The binder covers a mostly helical surface of an LTXXQ motif family protein from Telmatospirillum siberiense, where a long hydrophobic strip runs between charged side chains.

Target sequence: MLSADRAERRIRELHEKLGITQEQEGLWGTVAQTMRDNGKTFETSMADRSARLKDKNLTAVDDLKSFQVIADQHADGLKRLIPAFEELYAAMTPDQQKRADHVFGEHQRHAHMSHM

The starting design, an 88-residue minibinder: SSSSSSSFSFFFHADFLAYARKSQARFLYRVKLALKGGGKNEIVKKFKRKAKYIIKLLDEDEEKAIELLSKFIRELIKFLEEQKKKKK

Co-folded model of the target and the binder:
Amino acid sequence: MLSADRAERRIRELHEKLGITQEQEGLWGTVAQTMRDNGKTFETSMADRSARLKDKNLTAVDDLKSFQVIADQHADGLKRLIPAFEELYAAMTPDQQKRADHVFGEHQRHAHMSHM
Amino acid sequence: SSSSSSSFSFFFHADFLAYARKSQARFLYRVKLALKGGGKNEIVKKFKRKAKYIIKLLDEDEEKAIELLSKFIRELIKFLEEQKKKKK
């Protein structure tokens, strides 16, 4: 299964689960594009690290540093995704927000506390 | 998947979570090799518990978990470098 196909399936599934309306499609488009960009970055970096791990001379430190690059990229991608999703969330009905809260678990509890 | 939290993982960080779990075993193996079976099992257990906690936290507070993961990786690097110096 291609990684791009997996990303599009996840995007479609989330669109359906959140009940995205025609009026919300613009804001959704930003969320979906961010998810695509994050997925492409991750897949590219995993492929690069996989090639480096075949090197018999790779040190344990090099191995760990190669993983740290991927972890840092994931954090950067999340920093872009959160504001895009917050804009969409603000445009949602209360019923849609309940569905989003279920999909994302405990994030809404922590977001409420962080305003204090 | 059968758990209520798995849908969240799939949409935002499921692939990274799976990748981090696979990498955990590799990192713990490198720590074990650096000790050369020298009876430092408690050190390996300590690192294993930290790694498991951080991966679990990715489901609950991803930004914090990634911050802790970065610190954990730096700690592992420092540990491996110190073990290499002790062999001299």

The binder meets this surface with its N-terminal loop and its first and third helices. All structures and binding outcomes here are predicted, not measured. Each round alters the template, meaning the best design so far.

## Round 1: H13M and D15G

In the binder's loop, H13 touches target H74, while D15 touches target F42 and forms salt bridges with R6 and R10. Do H13M and D15G improve on the template?

No, they are a large predicted step backward, with no reliable placement on the target. Lost contacts and glycine's flexibility may both contribute.

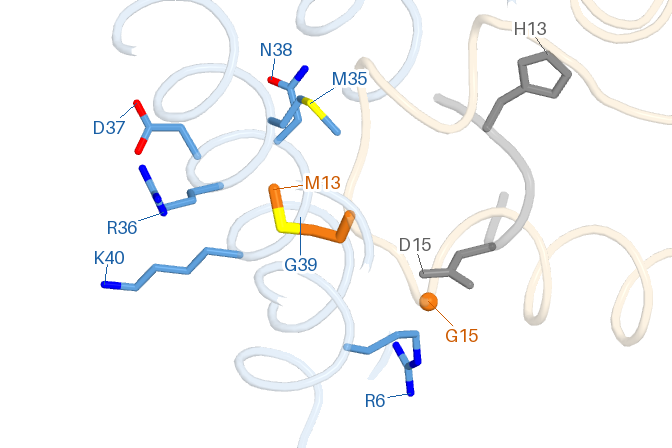
H13M and D15G on the earlier pose near target R6 and N38, with old side chains gray, new ones orange and target residues blue. In every panel, a dashed line is a polar contact in that particular model; a bond that most other predictions lack is treated as absent in the text.

## Round 2: D15G and F16Y

Binder F16, in helix 1, nestles among target F42, F67, I70, A71 and H74. Would F16Y, paired with D15G, strengthen, weaken or preserve binding?

Weaken it, by this estimate. No convincing complex emerges, and the lost charge cannot be separated from the added hydroxyl.

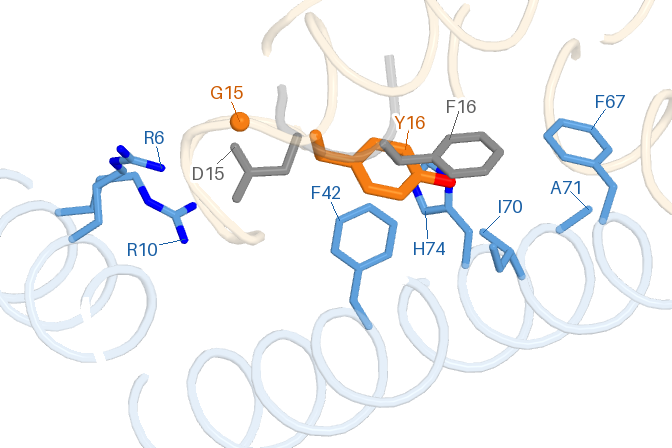
D15G and F16Y beside target R6, R10, F42 and F67.

## Round 3: F12I and E62Q

Loop residue F12 rests on target L81, and E62 in helix 3 grazes target H107. Will the target be held less tightly after F12I and E62Q?

No, about equally tightly in the prediction, so the template stays. I12 touches target L81 and F104, while Q62 has no lasting partner. Another hydrophobic side chain apparently serves at position 12.

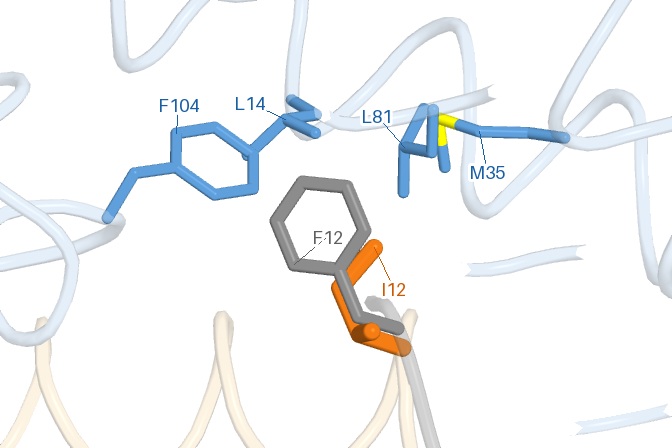
F12I among target L14, M35, L81 and F104.

## Round 4: F11D

Loop residue F11 lies against target R10, E13, L14 and K17. Is F11D worth pursuing?

Not for predicted binding, which is essentially unchanged. The binder shifts, and D11 forms salt bridges with target R6 and R10. Losses may offset this: D15 releases target R10, and S23 and F27 leave target F67.

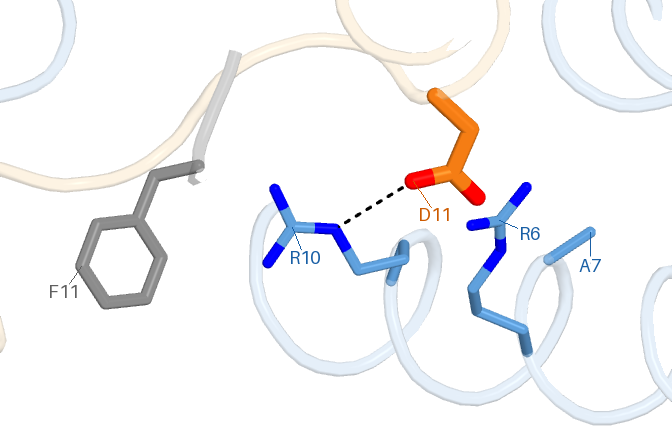
F11D near target R6, A7 and R10, with the old binder laid onto the new pose.

## Round 5: R74Y and E81I

In helix 3, R74 only brushes target Q68, as E81 does target V61. Are R74Y and E81I an improvement?

No, predicted binding falls, and the pose becomes uncertain. Such faint original contacts do not explain the loss.

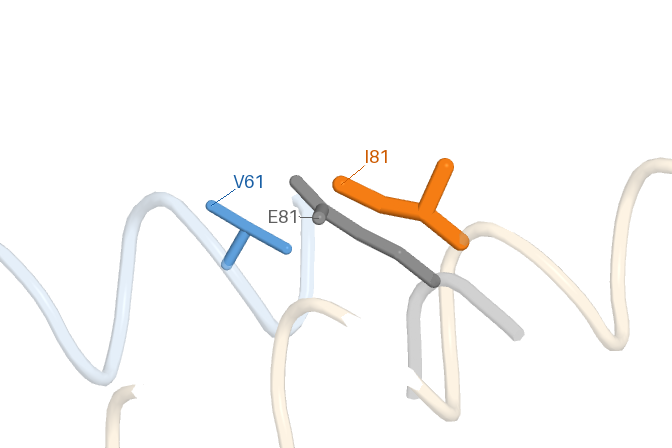
E81I beside target V61, laid onto the earlier pose.

## Round 6: H13P

The loop's H13 still leans on target H74. What is your estimate for H13P: stronger, weaker or similar binding?

Stronger, by this calculation, and the variant becomes the template. The pose shifts, with P13 against target R6, A7 and G39 and its backbone hydrogen-bonded to R6. Binder F8, F10 and F11 reach target L78, L14 and V31, respectively, although D15 loses its salt bridges. Proline restricts the backbone, which may favor a loop shape that buries these rings.

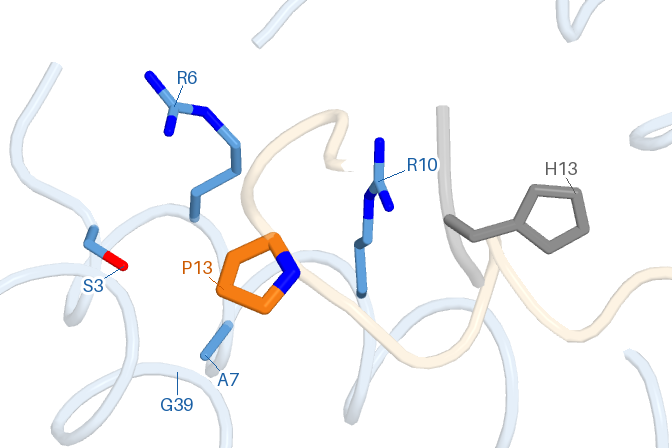
H13P near target R6, A7 and G39, with the old binder laid onto the new pose.

## Round 7: F16Y

Binder F16 now touches target F67, A71 and H74. Will F16Y alone loosen binding?

Yes, greatly, according to the prediction, which finds no dependable pose. Tyrosine adds only a hydroxyl, so this site probably lacks room or a hydrogen-bond partner for it.

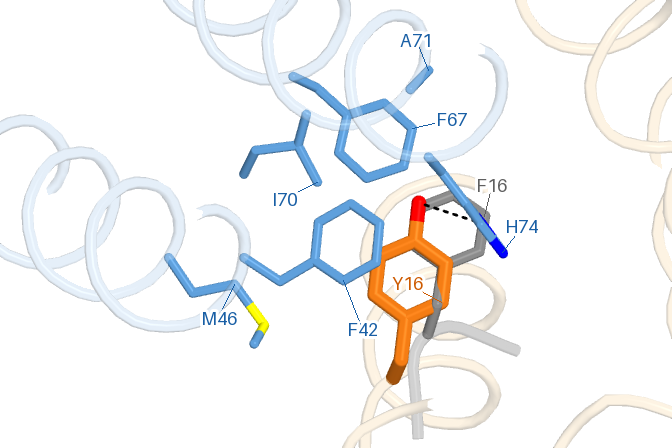
F16Y among target F42, F67, A71 and H74.

## Round 8: F27L and R30W

In helix 1, F27 covers target D63, L64 and F67, while R30 touches target A60 and forms a salt bridge with D63. Are F27L and R30W worth keeping?

No, modelled binding is worse. L27 retains its neighbors, and W30 still touches target A60 but offers D63 only a hydrogen bond. Binder F16 also leaves target F67. The missing charge pair is one plausible cause.

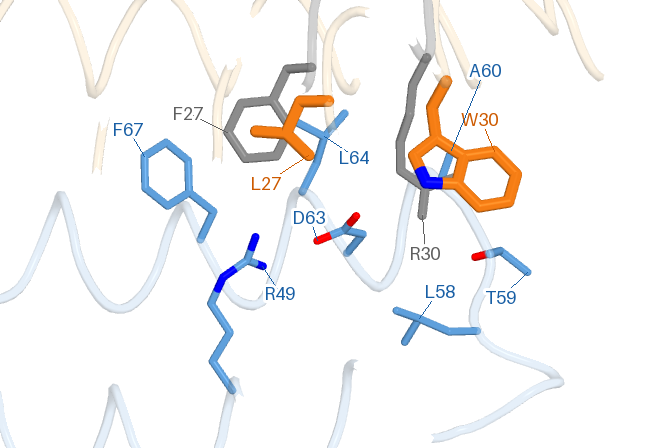
F27L and R30W beside target A60, D63, L64 and F67.

## Round 9: F10Y and F12Q

In the loop, F10 touches target L14, and F12 fits among target N38, H74, L78 and L81. Do F10Y and F12Q beat the template?

No, they are a predicted setback. Y10 makes a backbone hydrogen bond to target R10, while Q12 keeps only target H74, hydrogen-bonding to it. Losing contact with the leucines may be the cost.

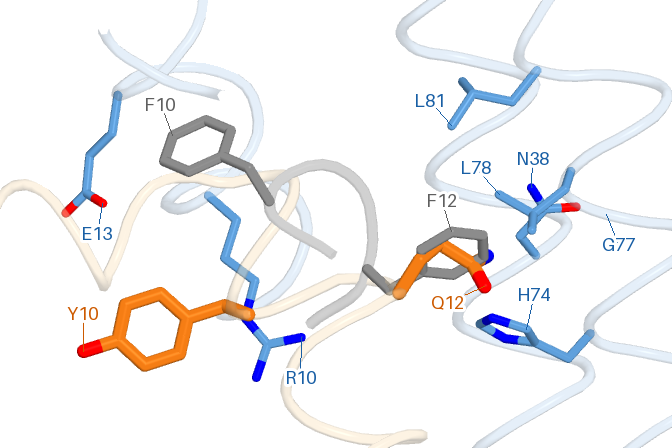
F10Y and F12Q near target R10, H74, L78 and L81.

## Round 10: S6Q and F10Q

Loop residue S6 has no regular partner, whereas F10 has target L14. Would you expect S6Q and F10Q to strengthen, weaken or preserve binding?

Preserve it, by this estimate, and the template stays. Q6 remains free, while Q10 touches target H107 and hydrogen-bonds to the backbone of V103. Position 10 seems to accept a polar residue that finds replacement contacts.

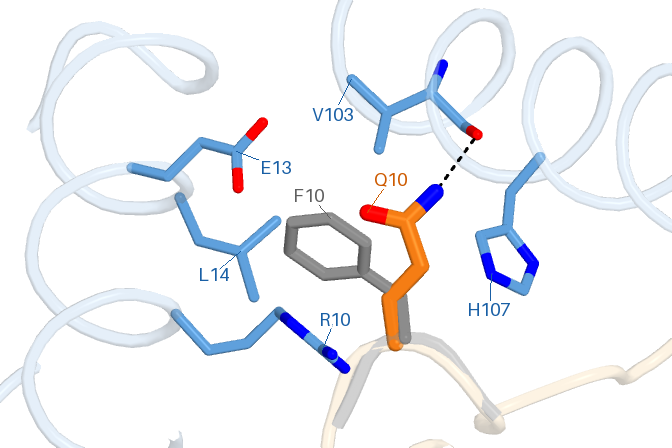
F10Q beside target L14, V103 and H107.

## Round 11: R30L and I77D

Binder R30 pairs with target D63, and I77 in helix 3 lies on target L64 and K65. Will the grip be looser after R30L and I77D?

Yes, far looser in the prediction, with no credible pose. Either removing a salt bridge or putting a charge against leucine could be responsible.

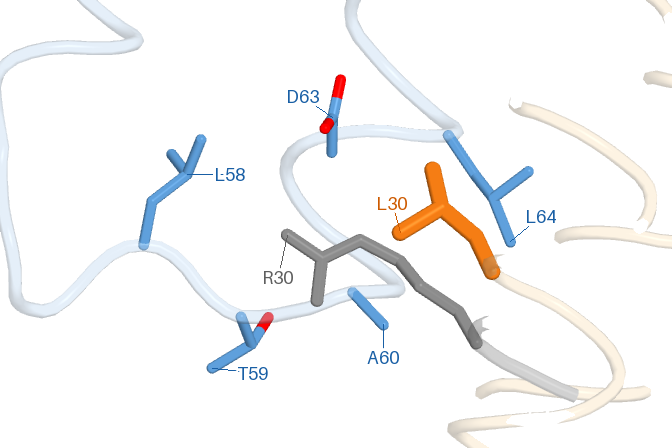
R30L near target A60, D63 and L64.

## Round 12: L69I and E81I

In helix 3, L69 presses on target F67, and E81 skims target V61 and K65. Are L69I and E81I worth pursuing?

No, computed binding is much worse and the placement unclear. Isoleucine branches nearer the backbone and may fit poorly against target F67, though E81I could also be responsible.

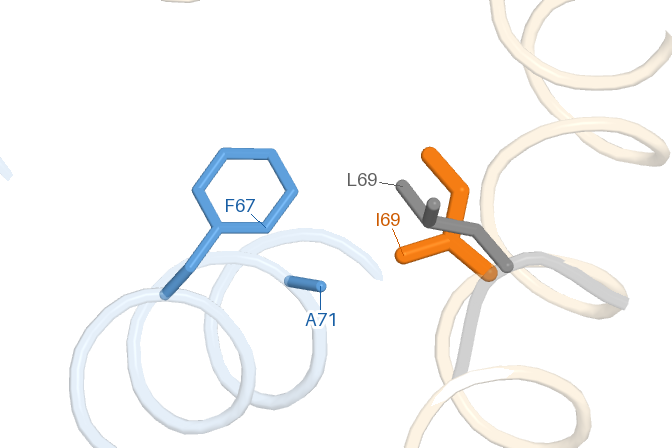
L69I beside target F67 and A71.

## Round 13: I66Y and E81I

I66, in helix 3, sits against target H74 and A75. Is I66Y with E81I a step forward?

No, it is a large predicted step back, without a trustworthy pose. Tyrosine may crowd the site, but E81I recurs in weakened variants and has not been tested alone.

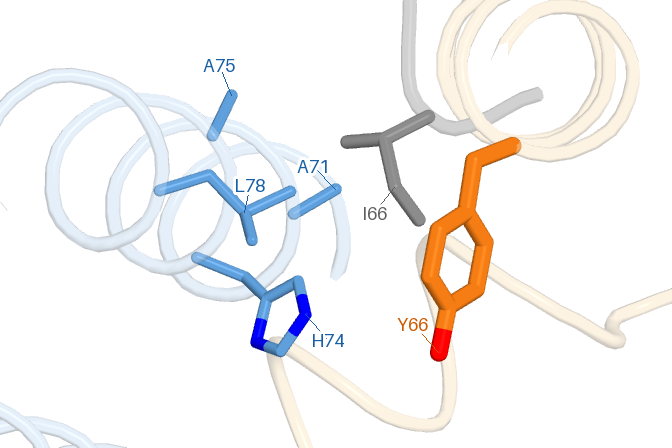
I66Y on the earlier pose near target A71, H74, A75 and L78.

## Round 14: R26N and R74Y

Binder R26, close to the like-charged target R49, forms a salt bridge with target D63. Binder R74 forms one with target D72. How would you expect R26N and R74Y to affect binding?

They weaken it sharply, by this estimate. The pose is unresolved, but losing both charge pairs may outweigh any relief from repulsion.

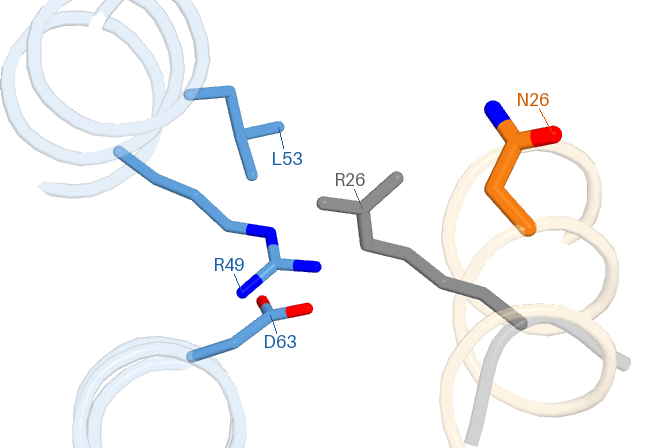
R26N near target R49, L53 and D63.

## Round 15: S7T and S23W

Loop residue S7 has no stable contact, and S23 in helix 1 touches target F67. Will the target be bound less tightly after S7T and S23W?

Yes, less tightly, as modelled. T7 grazes target F104. W23 reaches target L64 and F67, but binder R26, F27 and R30 each lose packing, suggesting that the large ring displaces its neighbors.

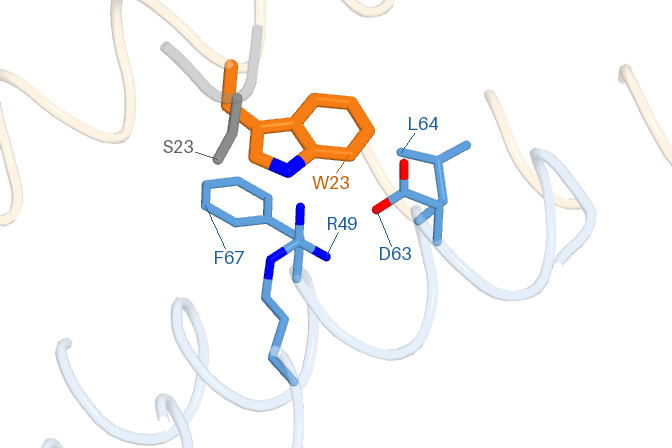
S23W among target R49, D63, L64 and F67.

## Round 16: Q24M and S70L

Q24 in helix 1 lacks a consistent partner, while S70 in helix 3 hydrogen-bonds to target D72. Do Q24M and S70L deserve to be kept?

Yes, predicted binding is far better, and both enter the template. L70 lies against target A71 and D72, while M24 makes no lasting contact. Elsewhere, binder Y19 gains target F42, and S23 hydrogen-bonds to target R49. Leucine plausibly extends the hydrophobic face, though either change could also stabilize its helix.

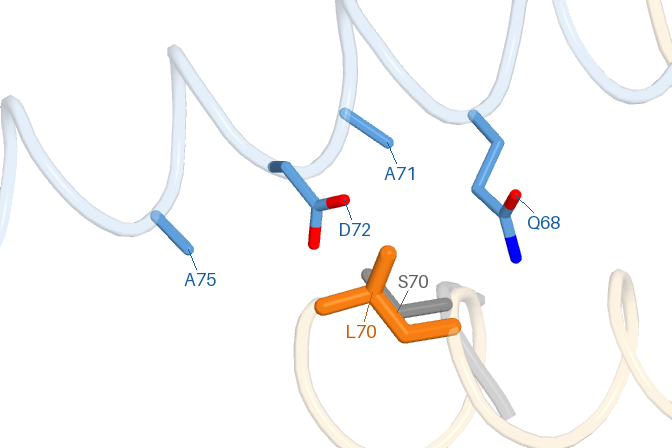
S70L beside target Q68, A71, D72 and A75.

## Round 17: S3Y and F27A

Loop residue S3 has no settled partner, and binder F27 covers target D63, L64 and F67. Do S3Y and F27A improve on the template?

Yes, they are a predicted improvement, and both are kept. Y3 touches target E86, and A27 retains target L64. Binder A20 and M24 reach target F67, and R30 hydrogen-bonds to the backbone of target L58, although R26 loses its salt bridge. Alanine may let helix 1 settle closer, but its share cannot be separated from tyrosine's.

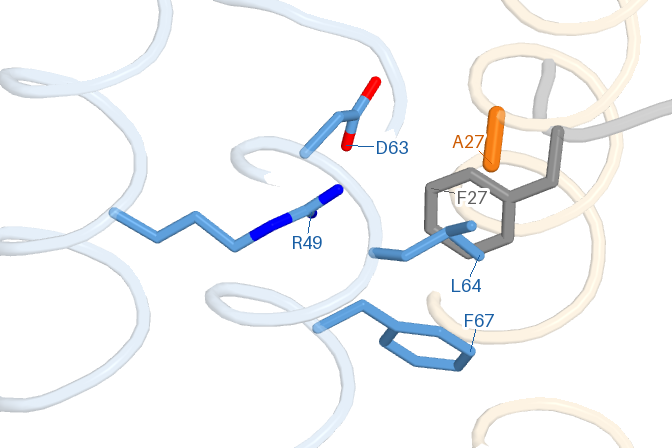
F27A near target R49, D63, L64 and F67.

## What the target wants

The best design carries S3Y, H13P, Q24M, F27A and S70L. It has a confidently modelled interface and is predicted to bind far better than the start.

Final sequence: SSYSSSSFSFFFPADFLAYARKSMARALYRVKLALKGGGKNEIVKKFKRKAKYIIKLLDEDEEKAIELLLKFIRELIKFLEEQKKKKK

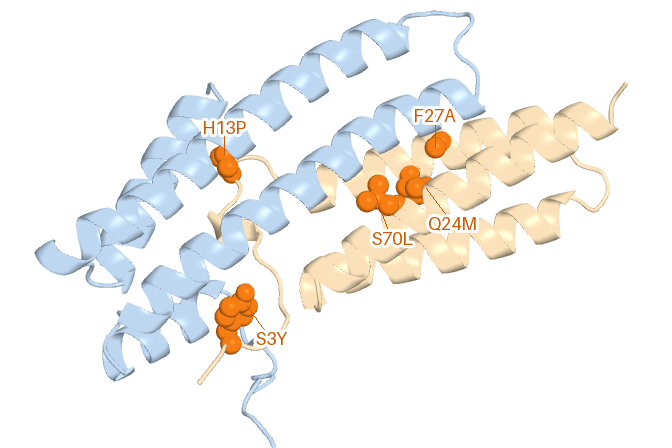
The final complex, with the target pale blue, the binder pale orange and changed side chains as orange spheres.

The predictions favor a hydrophobic helical face over target L64, F67 and A71, built from binder F16, Y19, I66, L69, L70, I73, L76 and I77. Small residues at binder positions 20, 23 and 27 appear to suit this close fit. At its edge, binder R30 supplies a positive charge for target D63, while Y19 and S23 hydrogen-bond to target R49.

In the loop, they favor proline at 13, with F8, F11 and F12 covering the patch around target L78, L81 and F85. Position 10 is more forgiving.

The clearest thing to avoid is a hydroxyl on binder F16. Less certainly, because the changes come in pairs, the predictions disfavor bulky rings at binder positions 23 and 66, glutamine at 12, glycine at 15, isoleucine at 69 or 81, a negative charge at 77, and removing the arginines at 26, 30 and 74.